# Mutations in a minibinder designed against a bacterial Sel1 repeat protein

Target, a bacterial Sel1 repeat family protein: MKSLKVIALFIISLLNAELTHYERGVLLYEQRASKAEGLNANTEIIDQAINEFLKGYKTSGSELSSGIYLLRCYYYKGKFVAEDDQKKKDFFNQGKALGEKLIELYPEAAGAYYWYLVNLGSWAEVYGILSAAKEGVANTMRKVFN

Starting design, an 83-residue minibinder: DRRRILRILLRAARYLLENNDDGKDVIAEFIAELEEALEDEDDDDDDEEVIEAFERAVERFISFADREAAAGDNDDYIDDDVQ

Structure prediction before any mutation:
């Protein structure tokens, strides 16, 4: 029975060693709120996830899936990590910009549309003006979706 | 064009339906509203009506994204709150 346990542990080790950057990012993302204390203590995990997704974004075969998770990460940082409006704007701008690229490259990717719209709407909300938000969103929709 | 915007919102709403176990009735009702708007042959909606529909949809999408993110915020999170 020792050899079966050793074989199982070896196989699990090989599977972990063969995880893609995308897959590592997802595992980290799932732990993003672990031990949150109301400070930037949990930025360590979300930032590690972002680093893995940035690598997965540059890896053939995981560009779309990693990109969608980057949109999720930028929303999370803008919403729950950023301490002031300027930092919120910075993250939501990143999500908005990446989302526009993903929709152009992958026009059928439903997840890219959803997370793009979440970042775009959050961007408009942080600017604090419905009329300017309407104008900015309408202009973006005309450029991107026409 | 207005139909393209509605199709994009519908695509996002269907993603939300597939990736949320809670609130499916609300999402499904919203999908039905979007589908009905797409089938409306009276295409005299102005930009303001489309923008208002877009804003309502995005507010709903953010509300669900907040719930997903907040569910990961308060506990030692073992459960996956994504697809």
């Amino acid at each position: 029975m020792k050899s079966l346990k050793v074989i199982a542990l070896f196989i699990i080790s090989l599977l972990n060693a063969e995880l893609t950057h995308y897959e590592r990012g997802v595992l980290l993302y799932e732990q993003r709120a672990s031990k949150a204390e109301g400070l930037n203590a949990n930025t360590e995990i979300i930032d590690q996830a972002i680093n893995e997704f940035l690598k997965g974004y540059k890896t053939s075969g995981s560009e779309l899936s990693s990109g969608i998770y980057l949109l999720r990460c930028y929303y999370y940082k803008g919403k729950f990590v950023a301490e002031d409006d300027q930092k919120k704007k910075d993250f939501f701008n990143q999500g908005k910009a990446l989302g526009e690229k993903l929709i152009e490259l992958y026009p059928e990717a439903a997840g890219a549309y959803y997370w793009y719209l979440v970042n775009l709407g959050s961007w408009a909300e942080v600017y604090g003006i419905l009329s300017a938000a309407k104008e900015g969103v309408a202009n973006t929709m005309r450029k991107v979706f026409n | 064009d207005r139909r393209r915007i509605l199709r994009i919102l519908l695509r996002a709403a269907r993603y939300l339906l597939e990736n949320n176990d809670d609130g499916k009735d609300v999402i499904a009702e919203f999908i039905a509203e979007l589908e009905e708007a797409l089938e409306d042959e009276d295409d005299d909606d102005d930009d303001e009506e489309v923008i208002e529909a877009f804003e309502r949809a995005v507010e709903r999408f953010i509300s669900f994204a907040d719930r997903e993110a907040a569910a990961g915020d308060n506990d030692d999170y073992i459960d996956d709150d994504v697809q």

The site was largely helical, with target Y113, Y114, W115, L117 and V118 forming an aromatic and aliphatic center. Binder helix 1 ran from target M141 and F145 past this center and approached target E108. Binder helix 3 crossed the center and reached target R32, R72, Y75, K79 and F80. All structures and effects on binding described here were computed, and none has been tested experimentally.

## Step 1: A to K at position 12

Against the starting design, A to K at position 12 was computed to be strongly negative for binding. Binder A12, in helix 1, had rested against target Y113 and Y114, and the variant could not be placed reliably on the target. A long, charged side chain probably fitted poorly where a methyl group had met these rings.

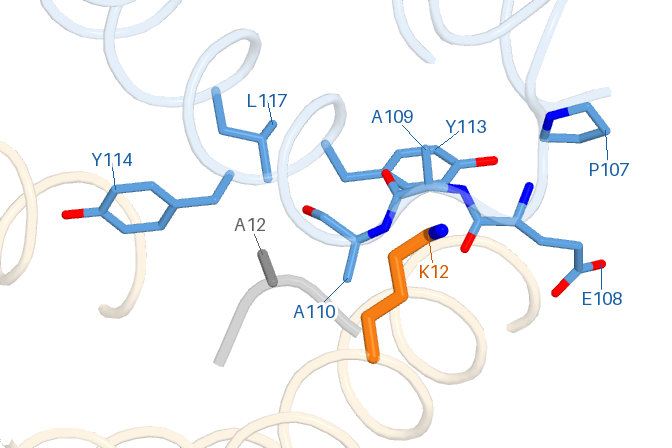
A to K at position 12, overlaid on the earlier pose near target Y113 and Y114, with the old side chain gray, the new one orange and target residues blue. These views use one predicted model apiece and draw its polar contacts as dashes; the discussion ignores those that don't recur across predictions.

## Step 2: F to W at position 61 and Y to S at position 77

Together, F to W at position 61 and Y to S at position 77 were predicted to make the binder hold much less tightly. Binder F61, in helix 3, had lain against target Y114 and L117, with a backbone hydrogen bond to Y114, whereas binder Y77 was a loop residue without lasting target contact. The variant's pose was uncertain. The larger indole may have crowded the interface, although the two mutations were not separated.

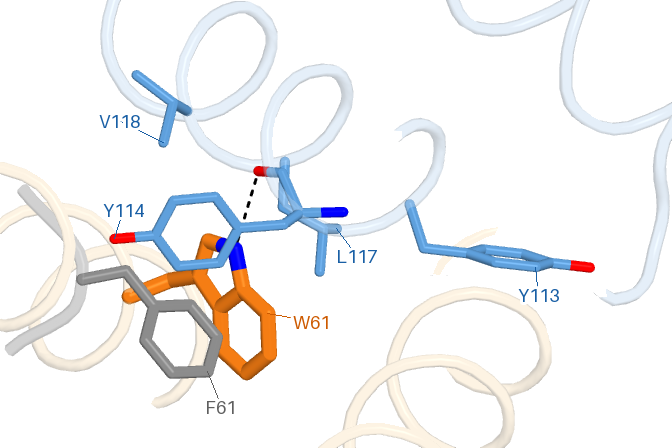
F to W at position 61, with target Y113, Y114, L117 and V118.

## Step 3: E to I at position 68 and D to N at position 73

For E to I at position 68 with D to N at position 73, the predicted result was much poorer binding. Binder E68, in helix 3, had formed a salt bridge with target R72 and a backbone hydrogen bond with target R32; binder D73, in a loop, only grazed target A33. No dependable pose emerged. Removing two negative charges near the target's arginines was a plausible cause.

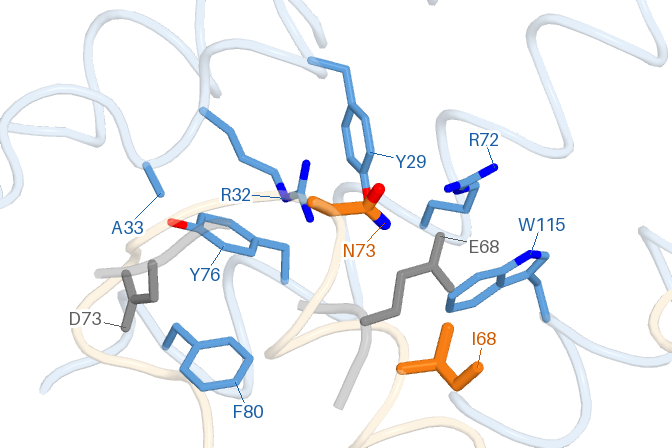
E to I at position 68 and D to N at position 73, overlaid on the earlier pose near target R32, A33 and R72.

## Step 4: I to M at position 62 and D to E at position 66

The pairing of I to M at position 62 and D to E at position 66 counted as a gain in predicted binding. Both lay in helix 3, and the binder shifted on the target. Binder I62 had contacted target V118 and G121, while M62 retained only G121. Binder D66 had hydrogen-bonded to target Y75 and formed a salt bridge with target K79. E66 kept the bridge, made a backbone hydrogen bond with Y75 and also packed against K79.

Glutamate's extra methylene may have suited the lysine's aliphatic stem, and flexible methionine may have eased the fit, but neither could be credited alone. Both were carried forward in what became the best design so far.

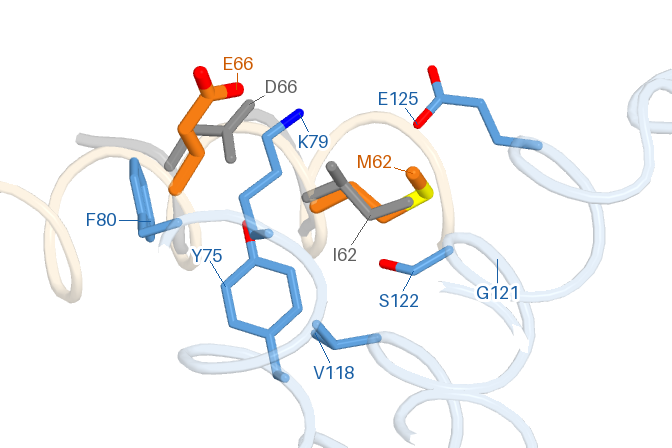
I to M at position 62 and D to E at position 66, with target Y75, K79, V118 and G121.

## Step 5: A to F at position 65 and E to D at position 66

Introducing A to F at position 65 and E to D at position 66 sharply lowered predicted affinity. Binder A65, in helix 3, had nestled among target Y75, W115 and V118, next to the salt bridge from binder E66 to target K79. The variant had no trustworthy pose. Because aspartate had made that bridge in the starting design, crowding by phenylalanine seemed the likelier explanation, though it was not tested alone.

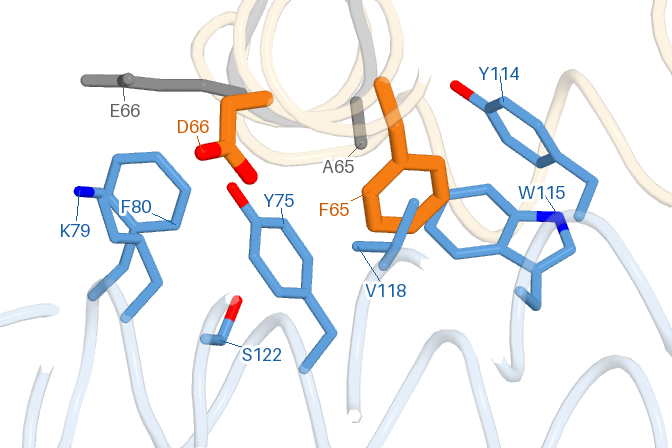
A to F at position 65 and E to D at position 66, overlaid on the earlier pose near target Y75, K79, W115 and V118.

## Step 6: D to M at position 1 and E to V at position 68

Relative to the best design so far, D to M at position 1 with E to V at position 68 was computed to be very unfavorable for binding. The binder's terminal D1 had only brushed target V144 and F145, but binder E68 by now formed salt bridges with both target R32 and R72. The modeled arrangement was unreliable. Valine, like isoleucine earlier, could not pair with arginine, suggesting that the acid mattered, although both variants carried a second mutation.

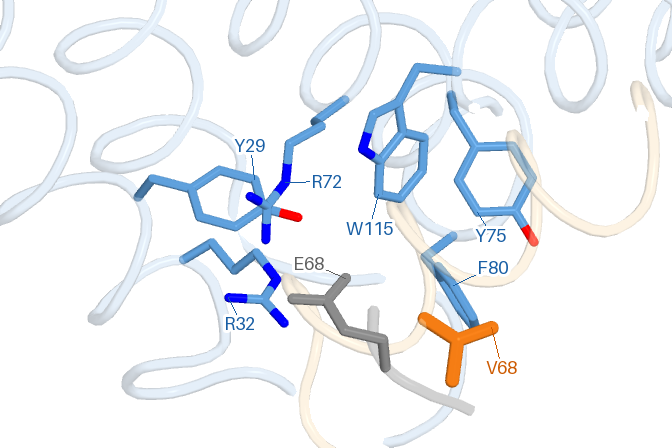
E to V at position 68, overlaid on the earlier pose near target R32 and R72.

## Step 7: D to P at position 79

D to P at position 79 was expected to loosen the binder's hold considerably. Neither residue at this loop position touched the target consistently. The pose nevertheless moved, and helix 1 lost packing between binder I5 and target M141 and between binder R11 and target A110. Proline may have acted indirectly by restricting the backbone, but local contacts did not explain the result.

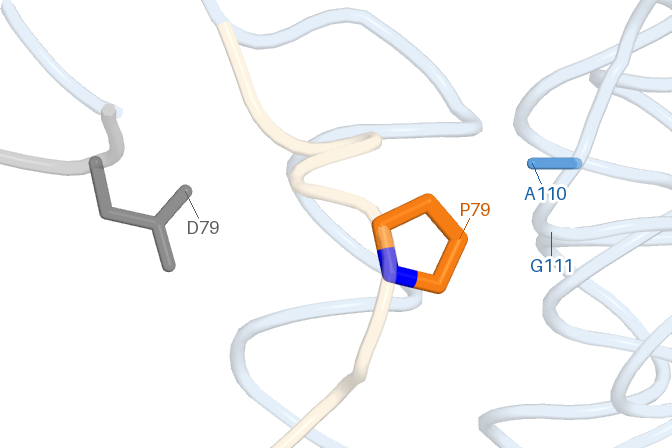
D to P at position 79, with the earlier binder overlaid on the new pose and target A110 and G111 drawn.

## Step 8: Y to F at position 15

The predicted consequence of Y to F at position 15 was far weaker binding. Binder Y15, in helix 1, had packed against target A110, G111, Y114 and W115 and hydrogen-bonded to W115. The variant's placement was left in doubt. Since phenylalanine lacks only the hydroxyl, that group and its hydrogen bond appeared important for seating the ring.

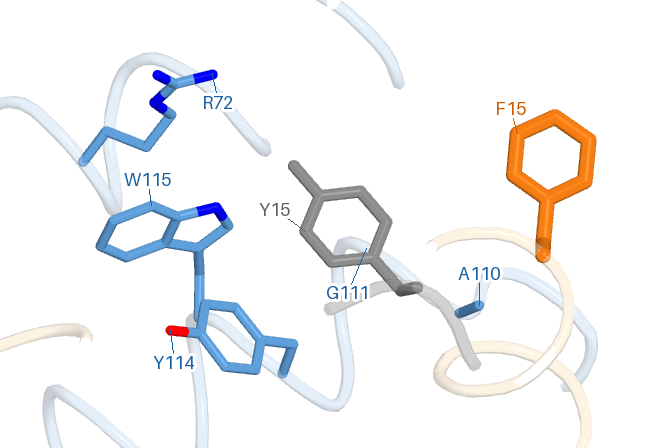
Y to F at position 15, overlaid on the earlier pose near target A110, G111, Y114 and W115.

## Step 9: A to L at position 65 and I to L at position 78

A to L at position 65 with I to L at position 78 amounted to a large setback for predicted binding. Binder A65 had sat close against target Y75, W115 and V118, while binder I78, in a loop, had no persistent target contact. No credible pose was obtained. As with phenylalanine, excess bulk at position 65 was the simplest reading, though the loop mutation could have contributed.

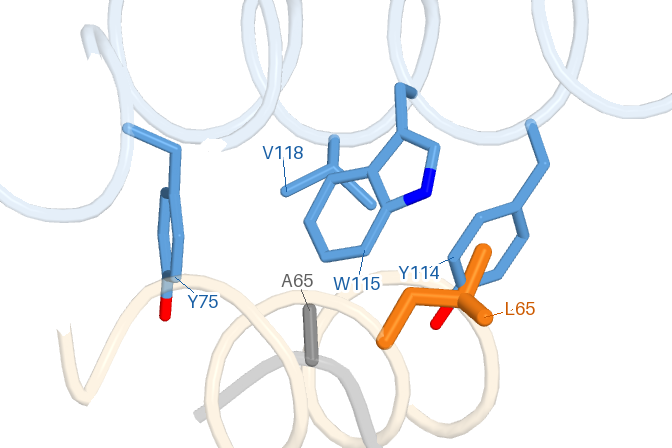
A to L at position 65, overlaid on the earlier pose near target Y75, W115 and V118.

## Step 10: Y to I at position 15 and F to I at position 64

Introducing Y to I at position 15 and F to I at position 64 greatly reduced modeled affinity. Isoleucine offered neither the ring nor the hydroxyl that binder Y15 had presented to target Y114 and W115. Binder F64, in helix 3, had made only glancing contact with target Y114. The pose was unresolved, which fitted a need for tyrosine at position 15 without excluding a role for F64.

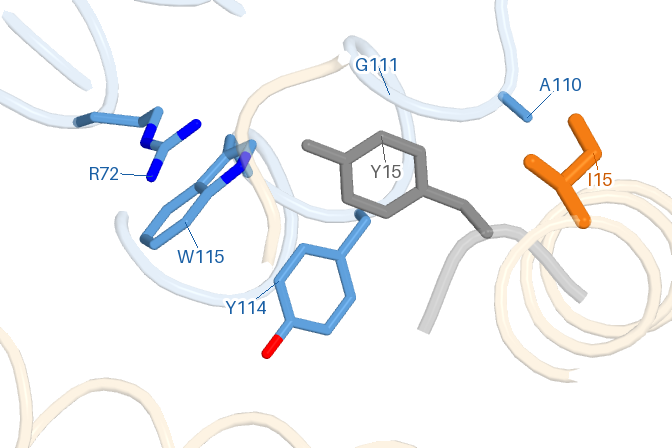
Y to I at position 15, overlaid on the earlier pose near target A110, G111, Y114 and W115.

## Step 11: R to K at position 2 and A to M at position 12

Compared with the best design so far, R to K at position 2 with A to M at position 12 was computed to be highly detrimental to binding. In helix 1, binder R2 had scarcely reached target F145, and binder A12 had rested on target Y114. The variant could not be positioned with confidence. Methionine is long but uncharged, so together with the lysine result this hinted at limited room at position 12, with the effect of K2 unknown.

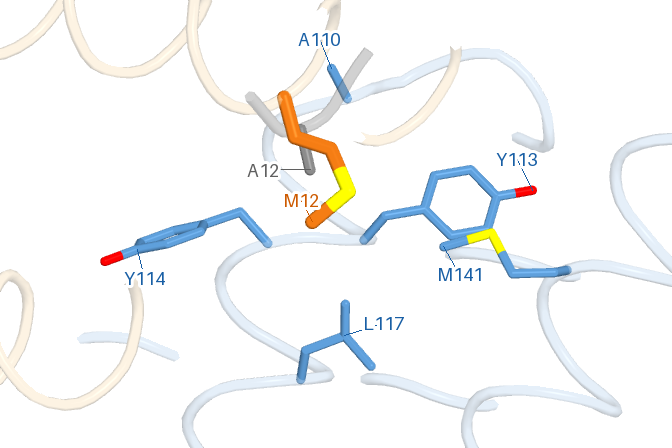
A to M at position 12, with target Y113, Y114 and L117.

## Step 12: D to T at position 47 and V to A at position 50

With D to T at position 47 and V to A at position 50, the binder was predicted to attach much more weakly. Neither original residue, both in helix 3, had been in sustained contact with the target, yet the variant lacked a reliable pose. Interface contacts offered no explanation; a disturbance of the binder's own fold was one possibility.

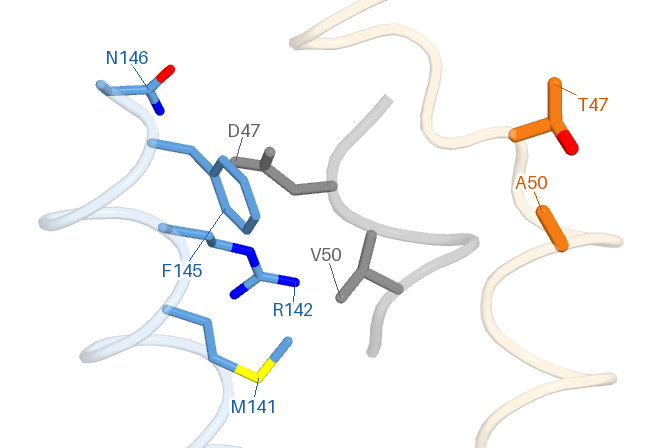
D to T at position 47 and V to A at position 50, overlaid on the earlier pose near target M141, R142 and F145.

## Step 13: E to Q at position 66

The outcome for E to Q at position 66 was a steep decline in predicted binding. Binder E66 had both packed against and formed a salt bridge with target K79, and the variant's binding mode was uncertain. Glutamine has nearly the same shape but no charge, which implicated the ion pair.

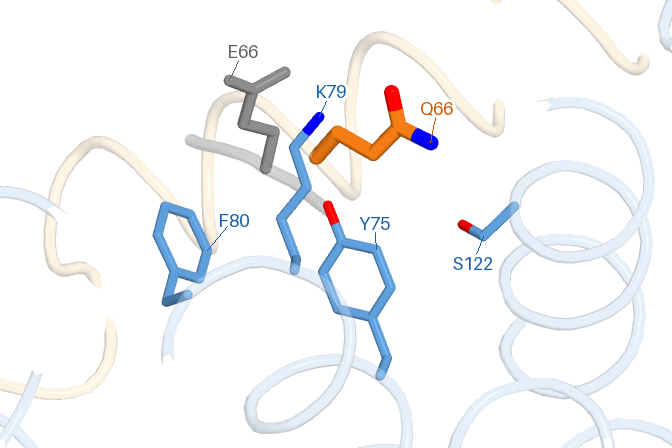
E to Q at position 66, overlaid on the earlier pose near target Y75 and K79.

## Step 14: I to A at position 5

I to A at position 5 registered as a loss for predicted binding. Binder I5, in helix 1, had packed against target M141 and F145, which alanine hardly reached. The pose shifted and binder F54 gained contact with target F145, but this apparently did not replace the hydrophobic coverage given by isoleucine.

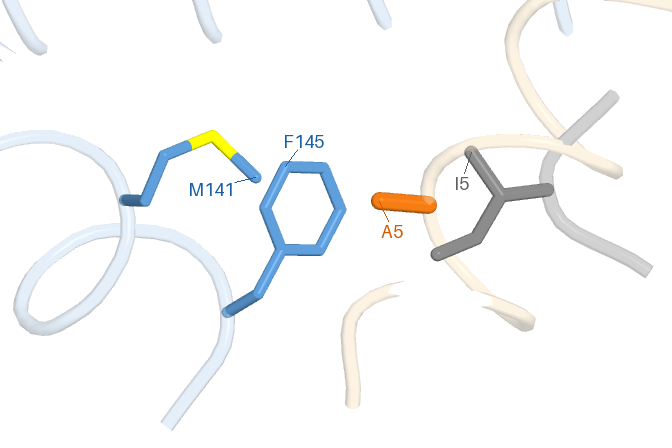
I to A at position 5, with target M141 and F145.

## Step 15: Y to Q at position 15 and D to G at position 75

Introducing Y to Q at position 15 and D to G at position 75 markedly lowered computed affinity. Binder Y15 had supplied both packing and a hydrogen bond at target W115, while binder D75, in a loop, had no stable target partner. No convincing pose was found. Glutamine can form hydrogen bonds but probably could not substitute for the ring, although the glycine's effect was not isolated.

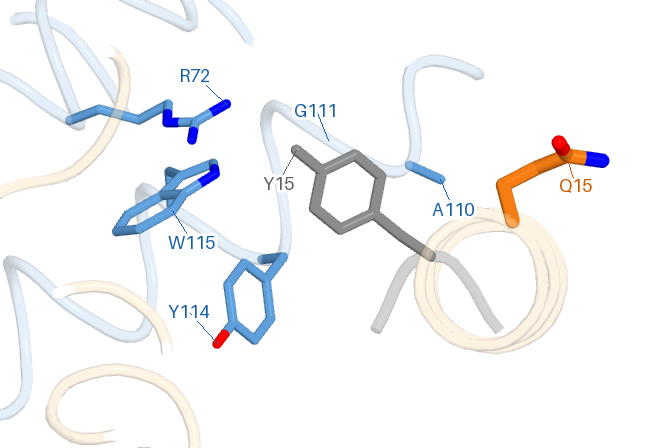
Y to Q at position 15, overlaid on the earlier pose near target A110, G111, Y114 and W115.

## Step 16: R to K at position 11

Against the best design so far, R to K at position 11 was computed to be positive for binding. Binder R11, in helix 1, had formed a salt bridge with target E108, packed against target A110 and hydrogen-bonded to the backbone of target P107. In a shifted pose, K11 gave up that hydrogen bond, kept the other interactions and added packing against target Y113. The slimmer lysine may have settled more easily beside the ring while preserving the charge. It was carried forward with M62 and E66.

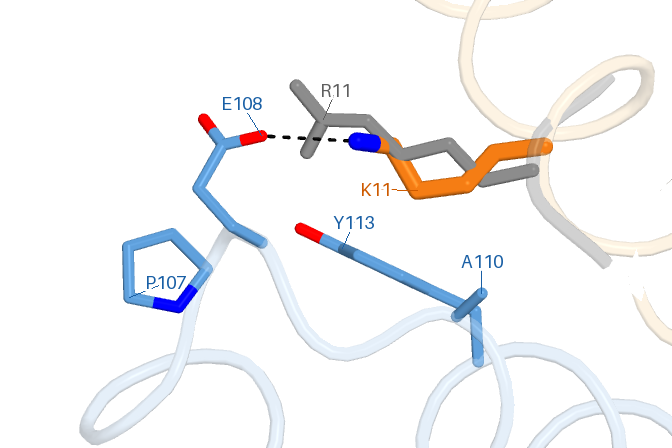
R to K at position 11, with target P107, E108, A110 and Y113.

## Step 17: Y to F at position 15

In the design carrying K11, Y to F at position 15 was predicted to make the binder grip far less tightly. Binder Y15 had retained its packing and its hydrogen bond to target W115, and without the hydroxyl the pose was again doubtful. The apparent need for that group thus held in both backgrounds.

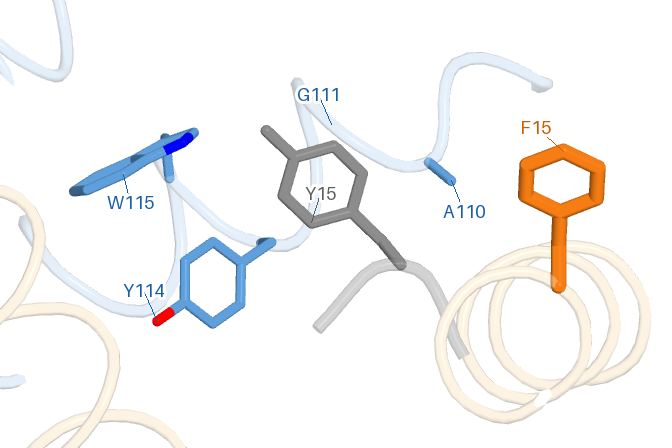
Y to F at position 15, overlaid on the earlier pose near target A110, G111, Y114 and W115.

## Final design

The best design overall came from step 16 and combined R to K at position 11, I to M at position 62 and D to E at position 66. It was predicted to bind far better than the starting design, and its interface was modeled with confidence.

Final sequence: DRRRILRILLKAARYLLENNDDGKDVIAEFIAELEEALEDEDDDDDDEEVIEAFERAVERFMSFAEREAAAGDNDDYIDDDVQ

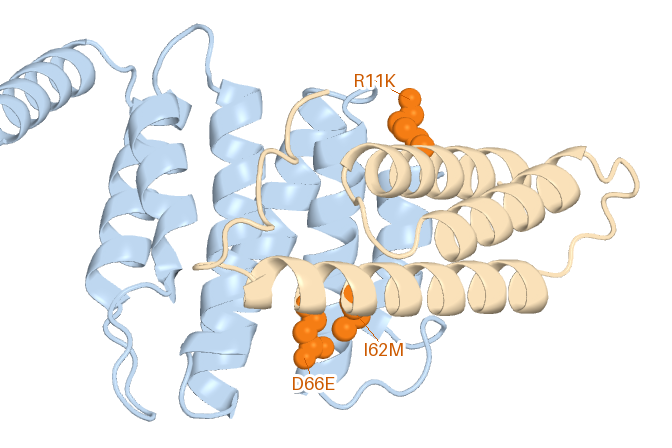
The whole final complex, with the target pale blue, the binder pale orange and the side chains that differ from the start as orange spheres.

## What the predictions favored at this site

On helix 1, the predictions favored tyrosine at binder position 15, offering both a ring and a hydroxyl to the surface around target W115. They also favored a sizable hydrophobic residue at position 5, against target M141 and F145, and lysine over arginine at position 11, beside target E108 and Y113.

On helix 3, they favored glutamate at binder position 66, facing target K79, in combination with methionine at position 62, over target G121 and S122. Less direct evidence supported an acid at position 68, near target R32 and R72, and phenylalanine at position 61, against target Y114 and L117.

Alanine was preferred at binder positions 12 and 65, where the helices closely approached the target's aromatic residues, although only position 12 was mutated alone. The changes to avoid were added bulk at these positions, neutralizing the interface acids, shrinking I5 and replacing Y15. Residues outside the interface also called for caution, since proline at position 79 and the paired mutations at positions 47 and 50 greatly weakened predicted binding.